User: The target is a secreted protein/lipoprotein from Streptomyces.

Target sequence: MTACGSSDNNHAGKASPSATASSSAASTASASADPDAAAKQDVITAYKHYWDEEVKAYSKASLDGTDLKKYAQGSALGLVQSDLLNMRTAGQVIEGKPRIDPKVTSLDLQKKVPSAQITDCVDVSSWKVLDAKTKSEVALPKTRRTKYVSIVTAEKWGKQWVMLEDKPENRAC

Starting nanobody binder, numbered sequentially along the chain: QVQLVESGGALVQPGGSLRLSCAASGFTSSPRGDRWYRQAPGKEREWVAGMLTHIGFVSYEDSVKGRFTISRDDARNTVYLQMNSLKPEDTAVYYCNVNESHDYWGQGTQVTVSS

Structure prediction before any mutation:
């Protein structure tokens, strides 16, 4: 009766309580040292997905088949949509993945809608502009800015951090 | 609400230069994509230039590459089209365009390139 039922729950039973206690102690210690660490990581994770979906969209000059709207709304989404319209009109796509170095520079979990600010140094030097039909590379000015500071505002909507405003600044990093 | 007002169109000789301006008001966000179109008499409106503000890249229609430059002054919320080495074929009404949730157009400014 006692051990047999717990035996099938053995992974949750006798051995599990010891393992669970150890896991709980480590988790508690982590939480005490930096209570915001998990939230900052969640913000950074959502921001990386936002860029992953932008890269997909830019590669085809379209939001079709992307999850960008899960990670971006407001003017952050509008910025991308406007860029995609320009790319479609020019008959061009962008290939490549930027290098990013995001930092959560503001976090307010006490607001009615939790908010965060991300400061990033975005490096698009690896990006290539291609003619959408021929796939030939379009020459870019050698003097173009390839690294820039971006300030991004995000909010947590339900369980999901959503990028609301993405402000590329006219300054290098 | 949202308004776009073009200016700077004029009569100019071939080889001349003009700078068009598009003053924007009522937009809620910056950066945003900005575009110039033109319409010659009896022709359909055609795209001339667009700005990919998120990534700092600009694109131009082939016939204007190297001659025209699109730019933006965020402090004045104004978009420019610098037009150099103008040709008679550049004669048109030039329109600025901003697309966010809606497609917004200015009233146009006339550019005439003639001897």
């Amino acid at each position: 009766m006692t051990a047999c039922g717990s035996s099938d729950n053995n992974h949750a039973g006798k051995a599990s309580p010891s393992a669970t206690a150890s896991s709980s102690a480590a988790s508690t210690a982590s939480a005490s040292a930096d209570p915001d660490a998990a939230a900052k990581q969640d913000v950074i994770t959502a921001y990386k997905h936002y860029w992953d979906e932008e890269v997909k969209a830019y590669s085809k000059a379209s939001l079709d088949g992307t999850d960008l709207k899960k990670y971006a709304q407001g003017s952050a989404l509008g910025l991308v949509q406007s860029d995609l319209l320009n790319m479609r009109t020019a008959g061009q796509v962008i290939e490549g993945k930027p290098r990013i170095d995001p930092k959560v520079t503001s976090l307010d979990l006490q607001k009615k809608v939790p908010s965060a600010q991300i400061t990033d140094c975005v490096d698009v030097s690896s990006w290539k502009v291609l003619d959408a039909k021929t796939k030939s590379e379009v020459a870019l000015p050698k003097t173009r800015r390839t690294k820039y500071v971006s300030i991004v505002t995000a909010e947590k909507w339900g369980k999901q951090w959503v990028m609301l405003e993405d402000k590329p600044e006219n300054r290098a990093c | 609400q949202v308004q776009l007002v073009e200016s700077g169109g004029a009569l100019v000789q071939p080889g001349g230069s003009l700078r068009l301006s598009c003053a924007a008001s009522g937009f809620t966000s910056s950066p945003r994509g900005d575009r110039w179109y033109r319409q010659a008499p009896g022709k359909e409106r055609e795209w001339v230039a667009g700005m990919l503000t998120h990534i700092g890249f600009v694109s131009y229609e082939d016939s204007v590459k190297g001659r025209f430059t699109i730019s933006r002054d965020d402090a004045r919320n104004t978009v420019y089209l610098q037009m150099n080495s103008l040709k008679p074929e550049d004669t048109a009404v030039y329109y600025c365009n901003v697309n966010e949730s809606h497609d917004y157009w200015g009233q146009g400014t006339q550019v005439t390139v003639s001897s």

Model: The structures and binding outcomes here are computational estimates, and none has been measured.

User: What do L52->I and I55->F do in the binder's CDR2?

Model: Together they are predicted to improve binding, and this design becomes the parent sequence. I55 touches only the target's W127, whereas F55 also reaches I94, V124, V129, L140 and R144, with a backbone hydrogen bond to R144. I52 keeps the leucine's contacts with the target's D83 and M87 but loses N86. The larger ring covering a mostly hydrophobic patch is the likelier cause, though neither substitution is tested alone.

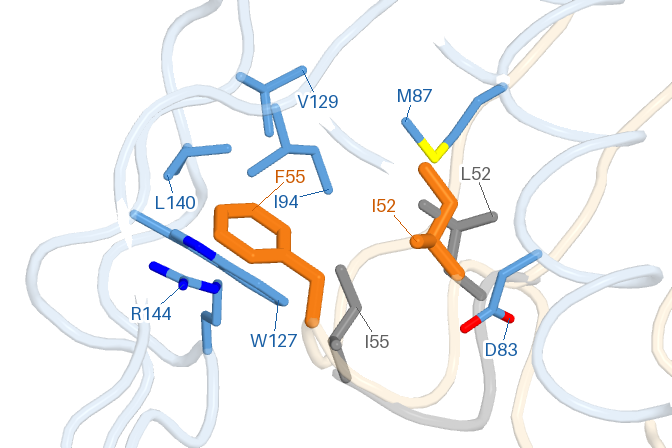
I55->F and L52->I beside the target's D83, M87, I94, W127 and R144, with old side chains gray, new ones orange and target residues blue. Throughout, dashed lines are the polar contacts of just the one model drawn; the text goes by what most predictions agree on, which may be fewer bonds.

User: What about G56->E with S59->T, also in CDR2?

Model: This design scores above the parent sequence and replaces it. G56 only grazes the target's R144 and R145, while E56 has a side chain to rest against Y148. T59 keeps the serine's hydrogen bond to the target's Q92 and adds contact with A90. Either addition could account for the gain.

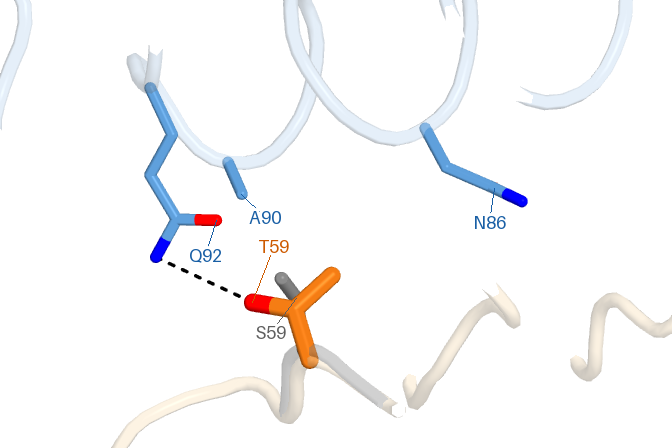
S59->T with the target's N86, A90 and Q92.

User: Next, T28->S in CDR1, F57->L in CDR2 and N99->W in CDR3?

Model: Predicted binding is sharply reduced, so the parent sequence stays. S28 loses a faint contact with the target's E165, and L57 keeps V129 and L140 but gives up P141. W99 leaves the target's L85 for G78 and S82, while the binder's R35 loses L85 and its hydrogen bond to N86. A weakened hold on that helix may matter, but the blame cannot be assigned to one substitution.

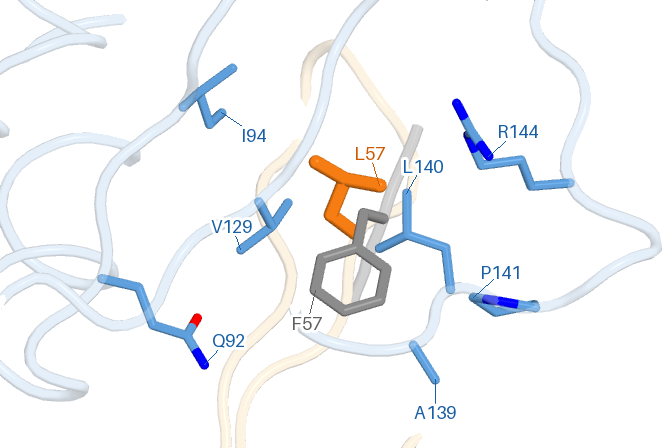
F57->L near the target's V129, L140 and P141.

User: How does N99->W fare with G33->N in CDR1 and H54->R in CDR2?

Model: Predicted binding is essentially unchanged, and the parent sequence is kept. The pose shifts, and N33 hydrogen-bonds to the target's S82 and D83, where glycine only brushes S82. The binder's H54 hydrogen-bonds to the target's E54 and D166; R54 forms salt bridges with these and with D83. W99 again trades away L85, and the binder's M51 loses its backbone hydrogen bond to N86, so gains and losses may cancel.

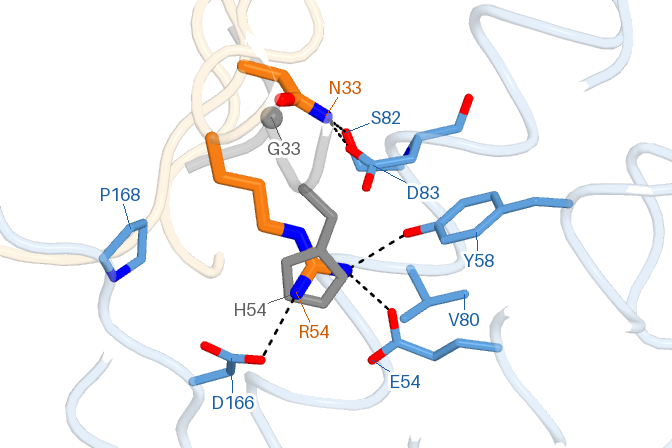
H54->R and G33->N among the target's E54, S82, D83 and D166.

User: And D34->S in CDR1 with T59->S?

Model: The pair is expected to hurt considerably and is dropped. D34 has no steady target contact, and S34 only skims S82 and N86. S59 keeps the bond to the target's Q92 but loses A90. Elsewhere, the binder's H54 and F55 lose backbone hydrogen bonds to D83 and R144. That suggests a less well seated CDR2, although the small changes at the substituted sites hardly explain so large a drop.

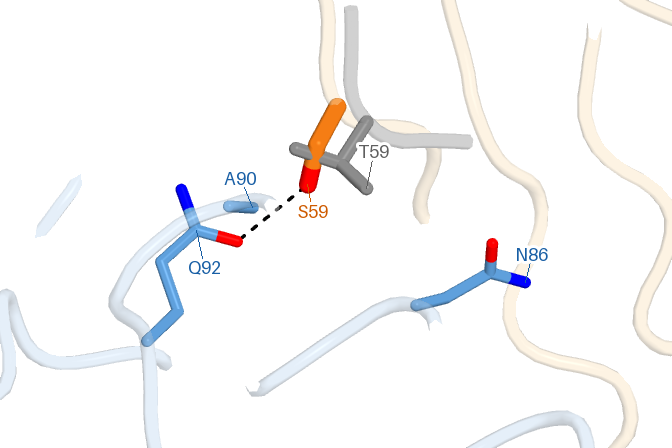
T59->S beside the target's N86, A90 and Q92.

User: What if T59->S accompanies G33->N and H54->R?

Model: That combination is computed to be favorable and becomes the parent sequence. In a shifted pose, N33 again bonds to the target's S82 and D83, and R54 pairs with the acidic E54, D83 and D166 while hydrogen-bonding to Y58. Arginine, long and reliably positive, plausibly suits this cluster better than histidine. S59 now scarcely reaches A90 or Q92. The earlier design with N33 and R54 only tied, so the residues at binder positions 59 and 99 also appear to matter.

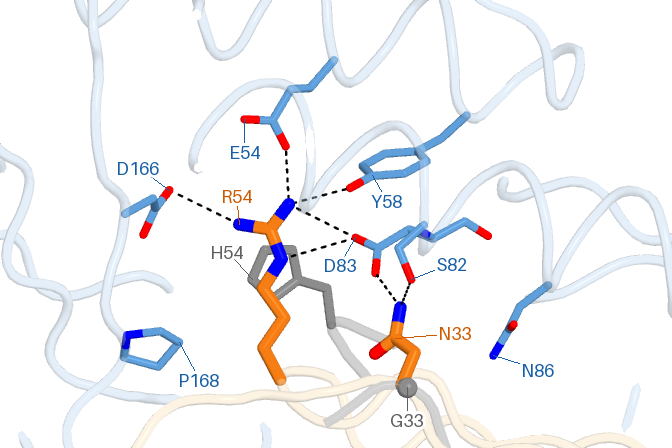
H54->R and G33->N with the target's E54, S82, D83 and D166, the old binder overlaid on the new pose.

User: How about F55->V, E56->L and N99->Y?

Model: These are predicted to impair binding and are not kept. F55 now lies against the target's W51, Y58, V124, W127 and Y148; as the pose shifts, the smaller valine retains only W127 of these, adding I94 and a backbone bond to R144. L56 loses the glutamate's hydrogen bond to the target's R145 backbone, and Y99 gives up L85 while picking up Q81. The binder's R54 also loses its salt bridge with D83. Poorer filling of the aromatic pocket probably contributes.

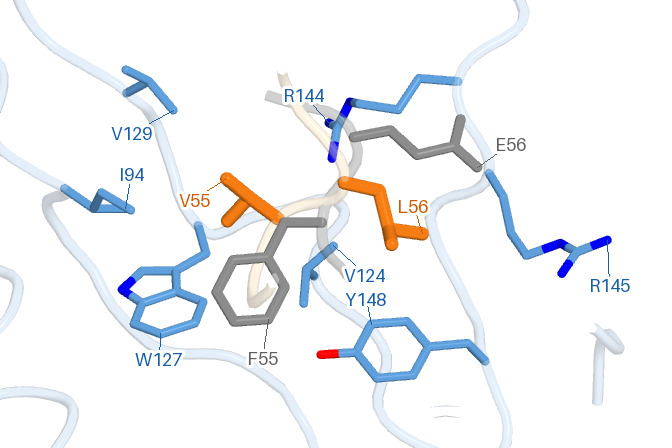
F55->V and E56->L near the target's I94, W127, R145 and Y148.

User: What does F57->I do alone?

Model: Predicted binding is improved, and I57 is carried forward. It keeps the phenylalanine's contacts with the target's I94, V129 and L140 but lets go of W127 and R144, while the binder's F55 gains a backbone hydrogen bond to R144. A compact, branched side chain may cover this hydrophobic patch while leaving its neighbor room to settle.

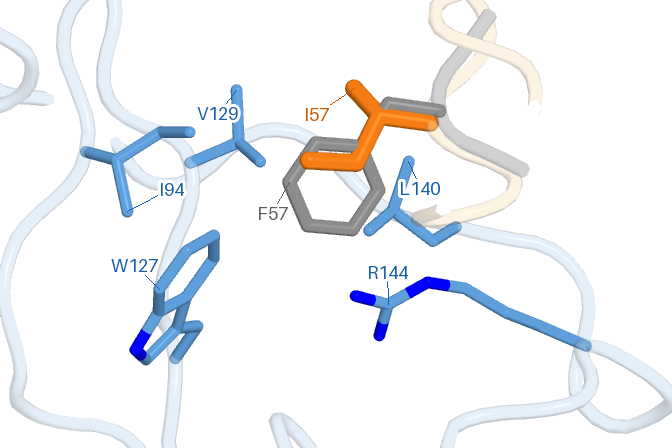
F57->I with the target's I94, W127, V129, L140 and R144.

User: And I52->M with R54->G?

Model: This design scores far below the parent sequence, which stays. M52 keeps the isoleucine's contacts with the target's D83, N86 and M87 and adds I94. Glycine, however, forfeits all of the arginine's salt bridges and its hydrogen bond to the target's Y58. The binder's R32 picks up D83, but emptying the acidic site is still the likeliest cause of the loss.

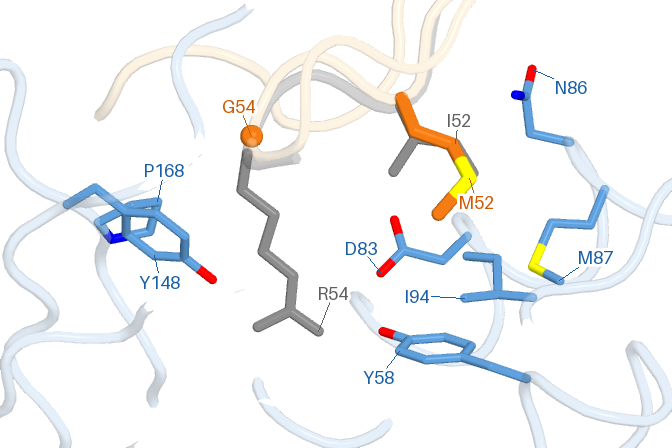
R54->G and I52->M near the target's Y58, D83, M87 and I94.

User: What happens with P31->E in CDR1, I57->L and N99->W?

Model: They are expected to hurt, so none is adopted. P31 rests against the target's L79 and P168, while E31 leaves P168, hydrogen-bonds to S75 and sits against D166, where like charges may be unwelcome. L57 keeps the isoleucine's contacts and adds the target's R144. W99 moves off L85 toward G78, L79 and S82, and the binder's R35 loses L85 too, leaving that hydrophobic side chain less covered.

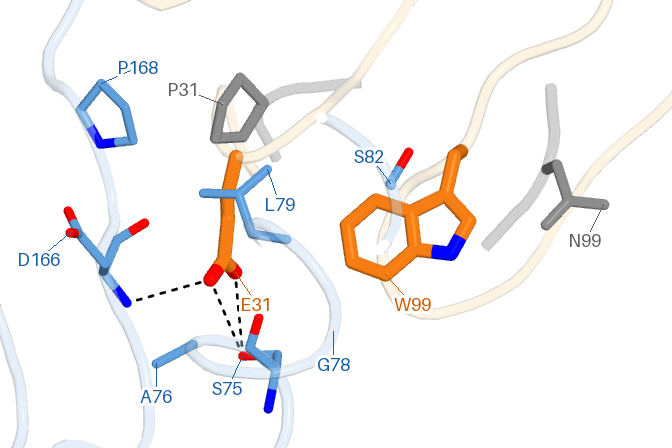
P31->E and N99->W near the target's S75, G78, L79, S82 and D166.

User: What about N33->F, D34->N and F55->H?

Model: The set is computed to be strongly unfavorable and is discarded. F33 loses the asparagine's hydrogen bonds to the target's S82 and D83 and finds no steady partner. N34, like D34, is only marginally in touch with N86. H55 hydrogen-bonds to the target's Y58 and Y148 but loses V124. Removing a polar anchor and putting a more polar ring in the aromatic pocket could both be costly.

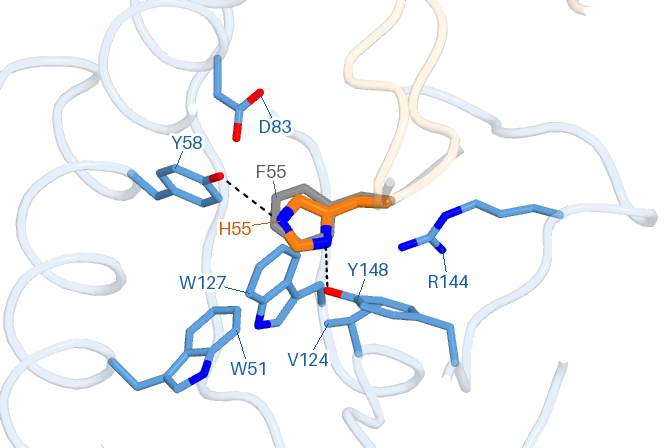
F55->H among the target's W51, Y58, V124, W127 and Y148.

User: And D34->E with G50->R and E56->T in CDR2?

Model: Predicted binding is greatly reduced, and the parent sequence stands. E34 makes no lasting target contact. R50, replacing a glycine that only grazes the target's N86, hydrogen-bonds to N86 and Q92, but the binder's M51 loses its backbone bond to N86, perhaps through crowding. E56 has hydrogen bonds to the target's R144 and R145 and a salt bridge with R145; T56 merely touches R144. That lost polar network may be part of the cost.

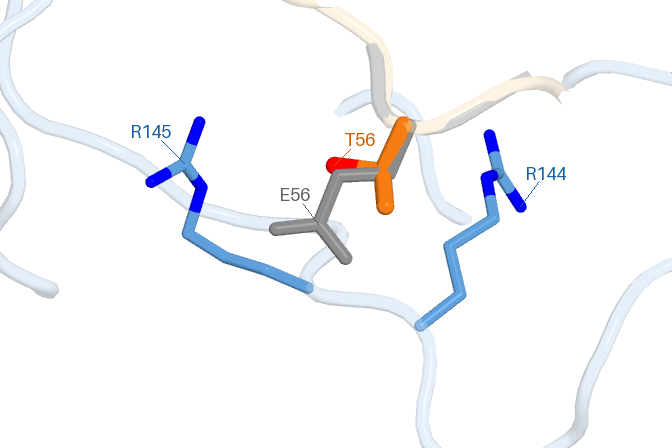
E56->T beside the target's R144 and R145.

User: How do N33->R, F55->P and E56->Y fare?

Model: They are predicted to impair binding severely and are left behind. The pose shifts, and R33 forms a salt bridge with the target's D83 but loses the bond to S82. P55 loses W51, V124 and Y148 and, lacking an amide hydrogen, cannot donate a backbone hydrogen bond; the one to R144 disappears. Y56 turns toward the target's L140 and P141, abandoning R145. The new contacts apparently cannot replace what this stretch of CDR2 gives up.

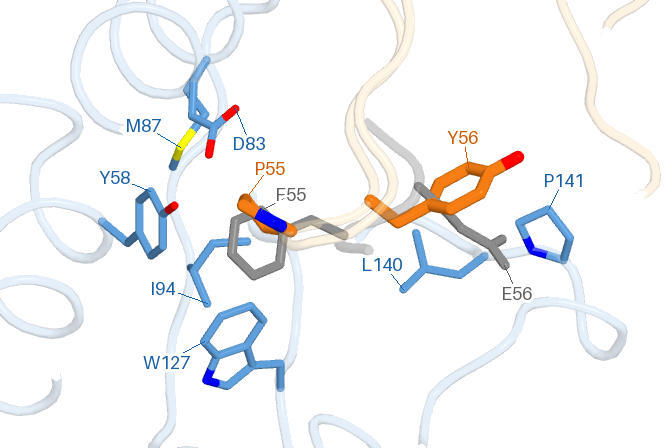
F55->P and E56->Y near the target's Y58, W127, L140 and P141, with the old binder superimposed on the new pose.

User: What about combining P31->E, D34->S and N99->W?

Model: This combination is expected to help and becomes the parent sequence. E31 gives up the proline's contact with the target's L79, keeps P168, and gains N170 and a salt bridge with R145. S34 makes a backbone hydrogen bond to N86, which D34 only brushes. W99 spreads over the target's G78, Q81 and S82, this time keeping L85. Each substitution also appears in a design that scores below its parent sequence, so their value seems to depend on context.

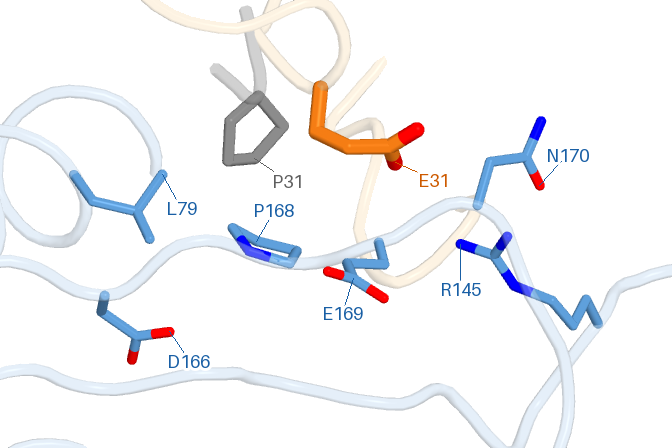
P31->E with the target's L79, R145, P168 and N170.

User: What does E56->D do by itself?

Model: Predicted binding is about the same, so E56 stays. The shorter aspartate keeps the hydrogen bonds to the target's R144 and the R145 backbone but loses the salt bridge with R145, as does the binder's E31. Those salt bridges therefore seem dispensable, and the retained hydrogen bonds may count for more.

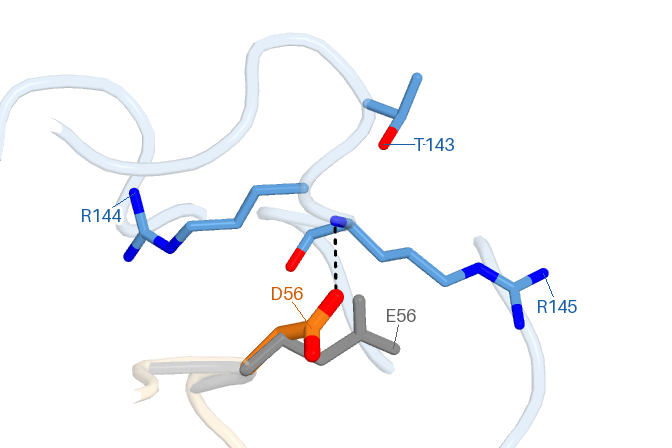
E56->D beside the target's T143, R144 and R145.

User: And E31->S?

Model: It scores level with the parent sequence and is not taken up. S31 still touches the target's P168 but loses N170 and the salt bridge with R145, which suggests that this position does not need a charge.

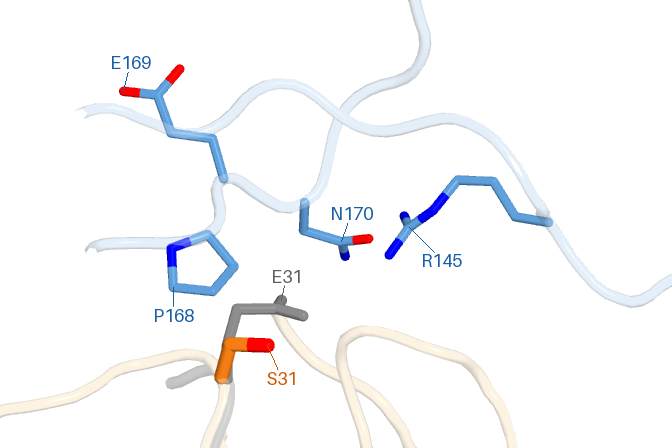
E31->S near the target's R145, P168 and N170.

User: What about E31->D?

Model: It is computed to be roughly neutral, and E31 remains. Aspartate keeps the charge but, like serine, contacts only the target's P168. The glutamate's longer reach to R145 and N170 appears to add little.

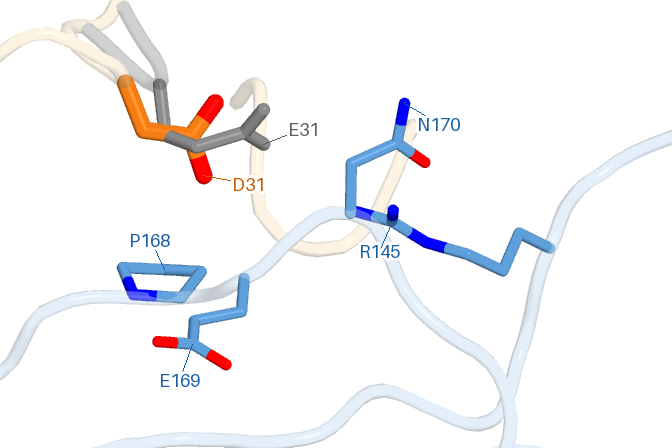
E31->D with the target's R145, P168 and N170.

User: Which design is best overall, and what does this target want from a binder?

Model: The best carries P31->E, G33->N, D34->S, L52->I, H54->R, I55->F, G56->E, F57->I and N99->W, with position 59 back at serine. It scores far above the starting nanobody, and its interface is predicted with confidence.

Final sequence: QVQLVESGGALVQPGGSLRLSCAASGFTSSERNSRWYRQAPGKEREWVAGMITRFEIVSYEDSVKGRFTISRDDARNTVYLQMNSLKPEDTAVYYCNVWESHDYWGQGTQVTVSS

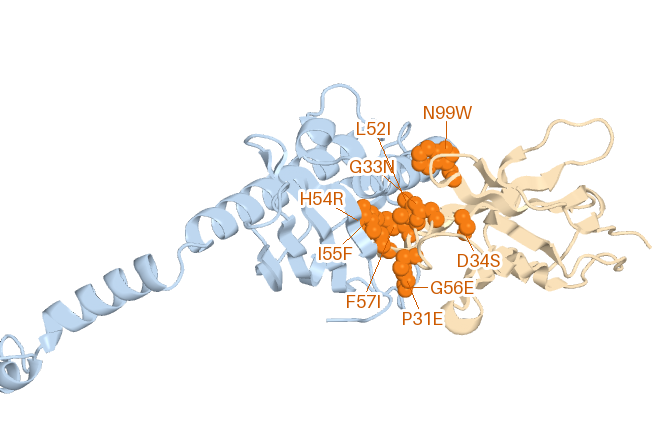
The whole final complex, with the target pale blue, the binder pale orange and side chains that differ from the start as orange spheres.

The predictions favor an interface centered on CDR2. Binder position 54 suits arginine, reaching the target's acidic E54, D83 and D166. Position 55 suits a nonpolar aromatic ring among the target's W51, Y58, V124, W127 and Y148. Position 56 takes either acidic residue, bonding to R144 and R145, and position 57 prefers isoleucine to phenylalanine against I94, V129 and L140.

Along the target's helix from G78 to A90, the favored binder has a small polar N33 bonding to S82 and D83, backbone bonds from S34 and M51 to N86, and R35, W47 and I52 in close contact. W99 looks useful when it keeps the target's L85 covered. Binder position 31 accepts glutamate, aspartate or serine.

The predictions argue against glycine at binder position 54, valine, histidine or proline at 55, losing the acid at 56, and bulky residues at 33 or 50. All of these appear only alongside other substitutions, so their individual costs remain inferences.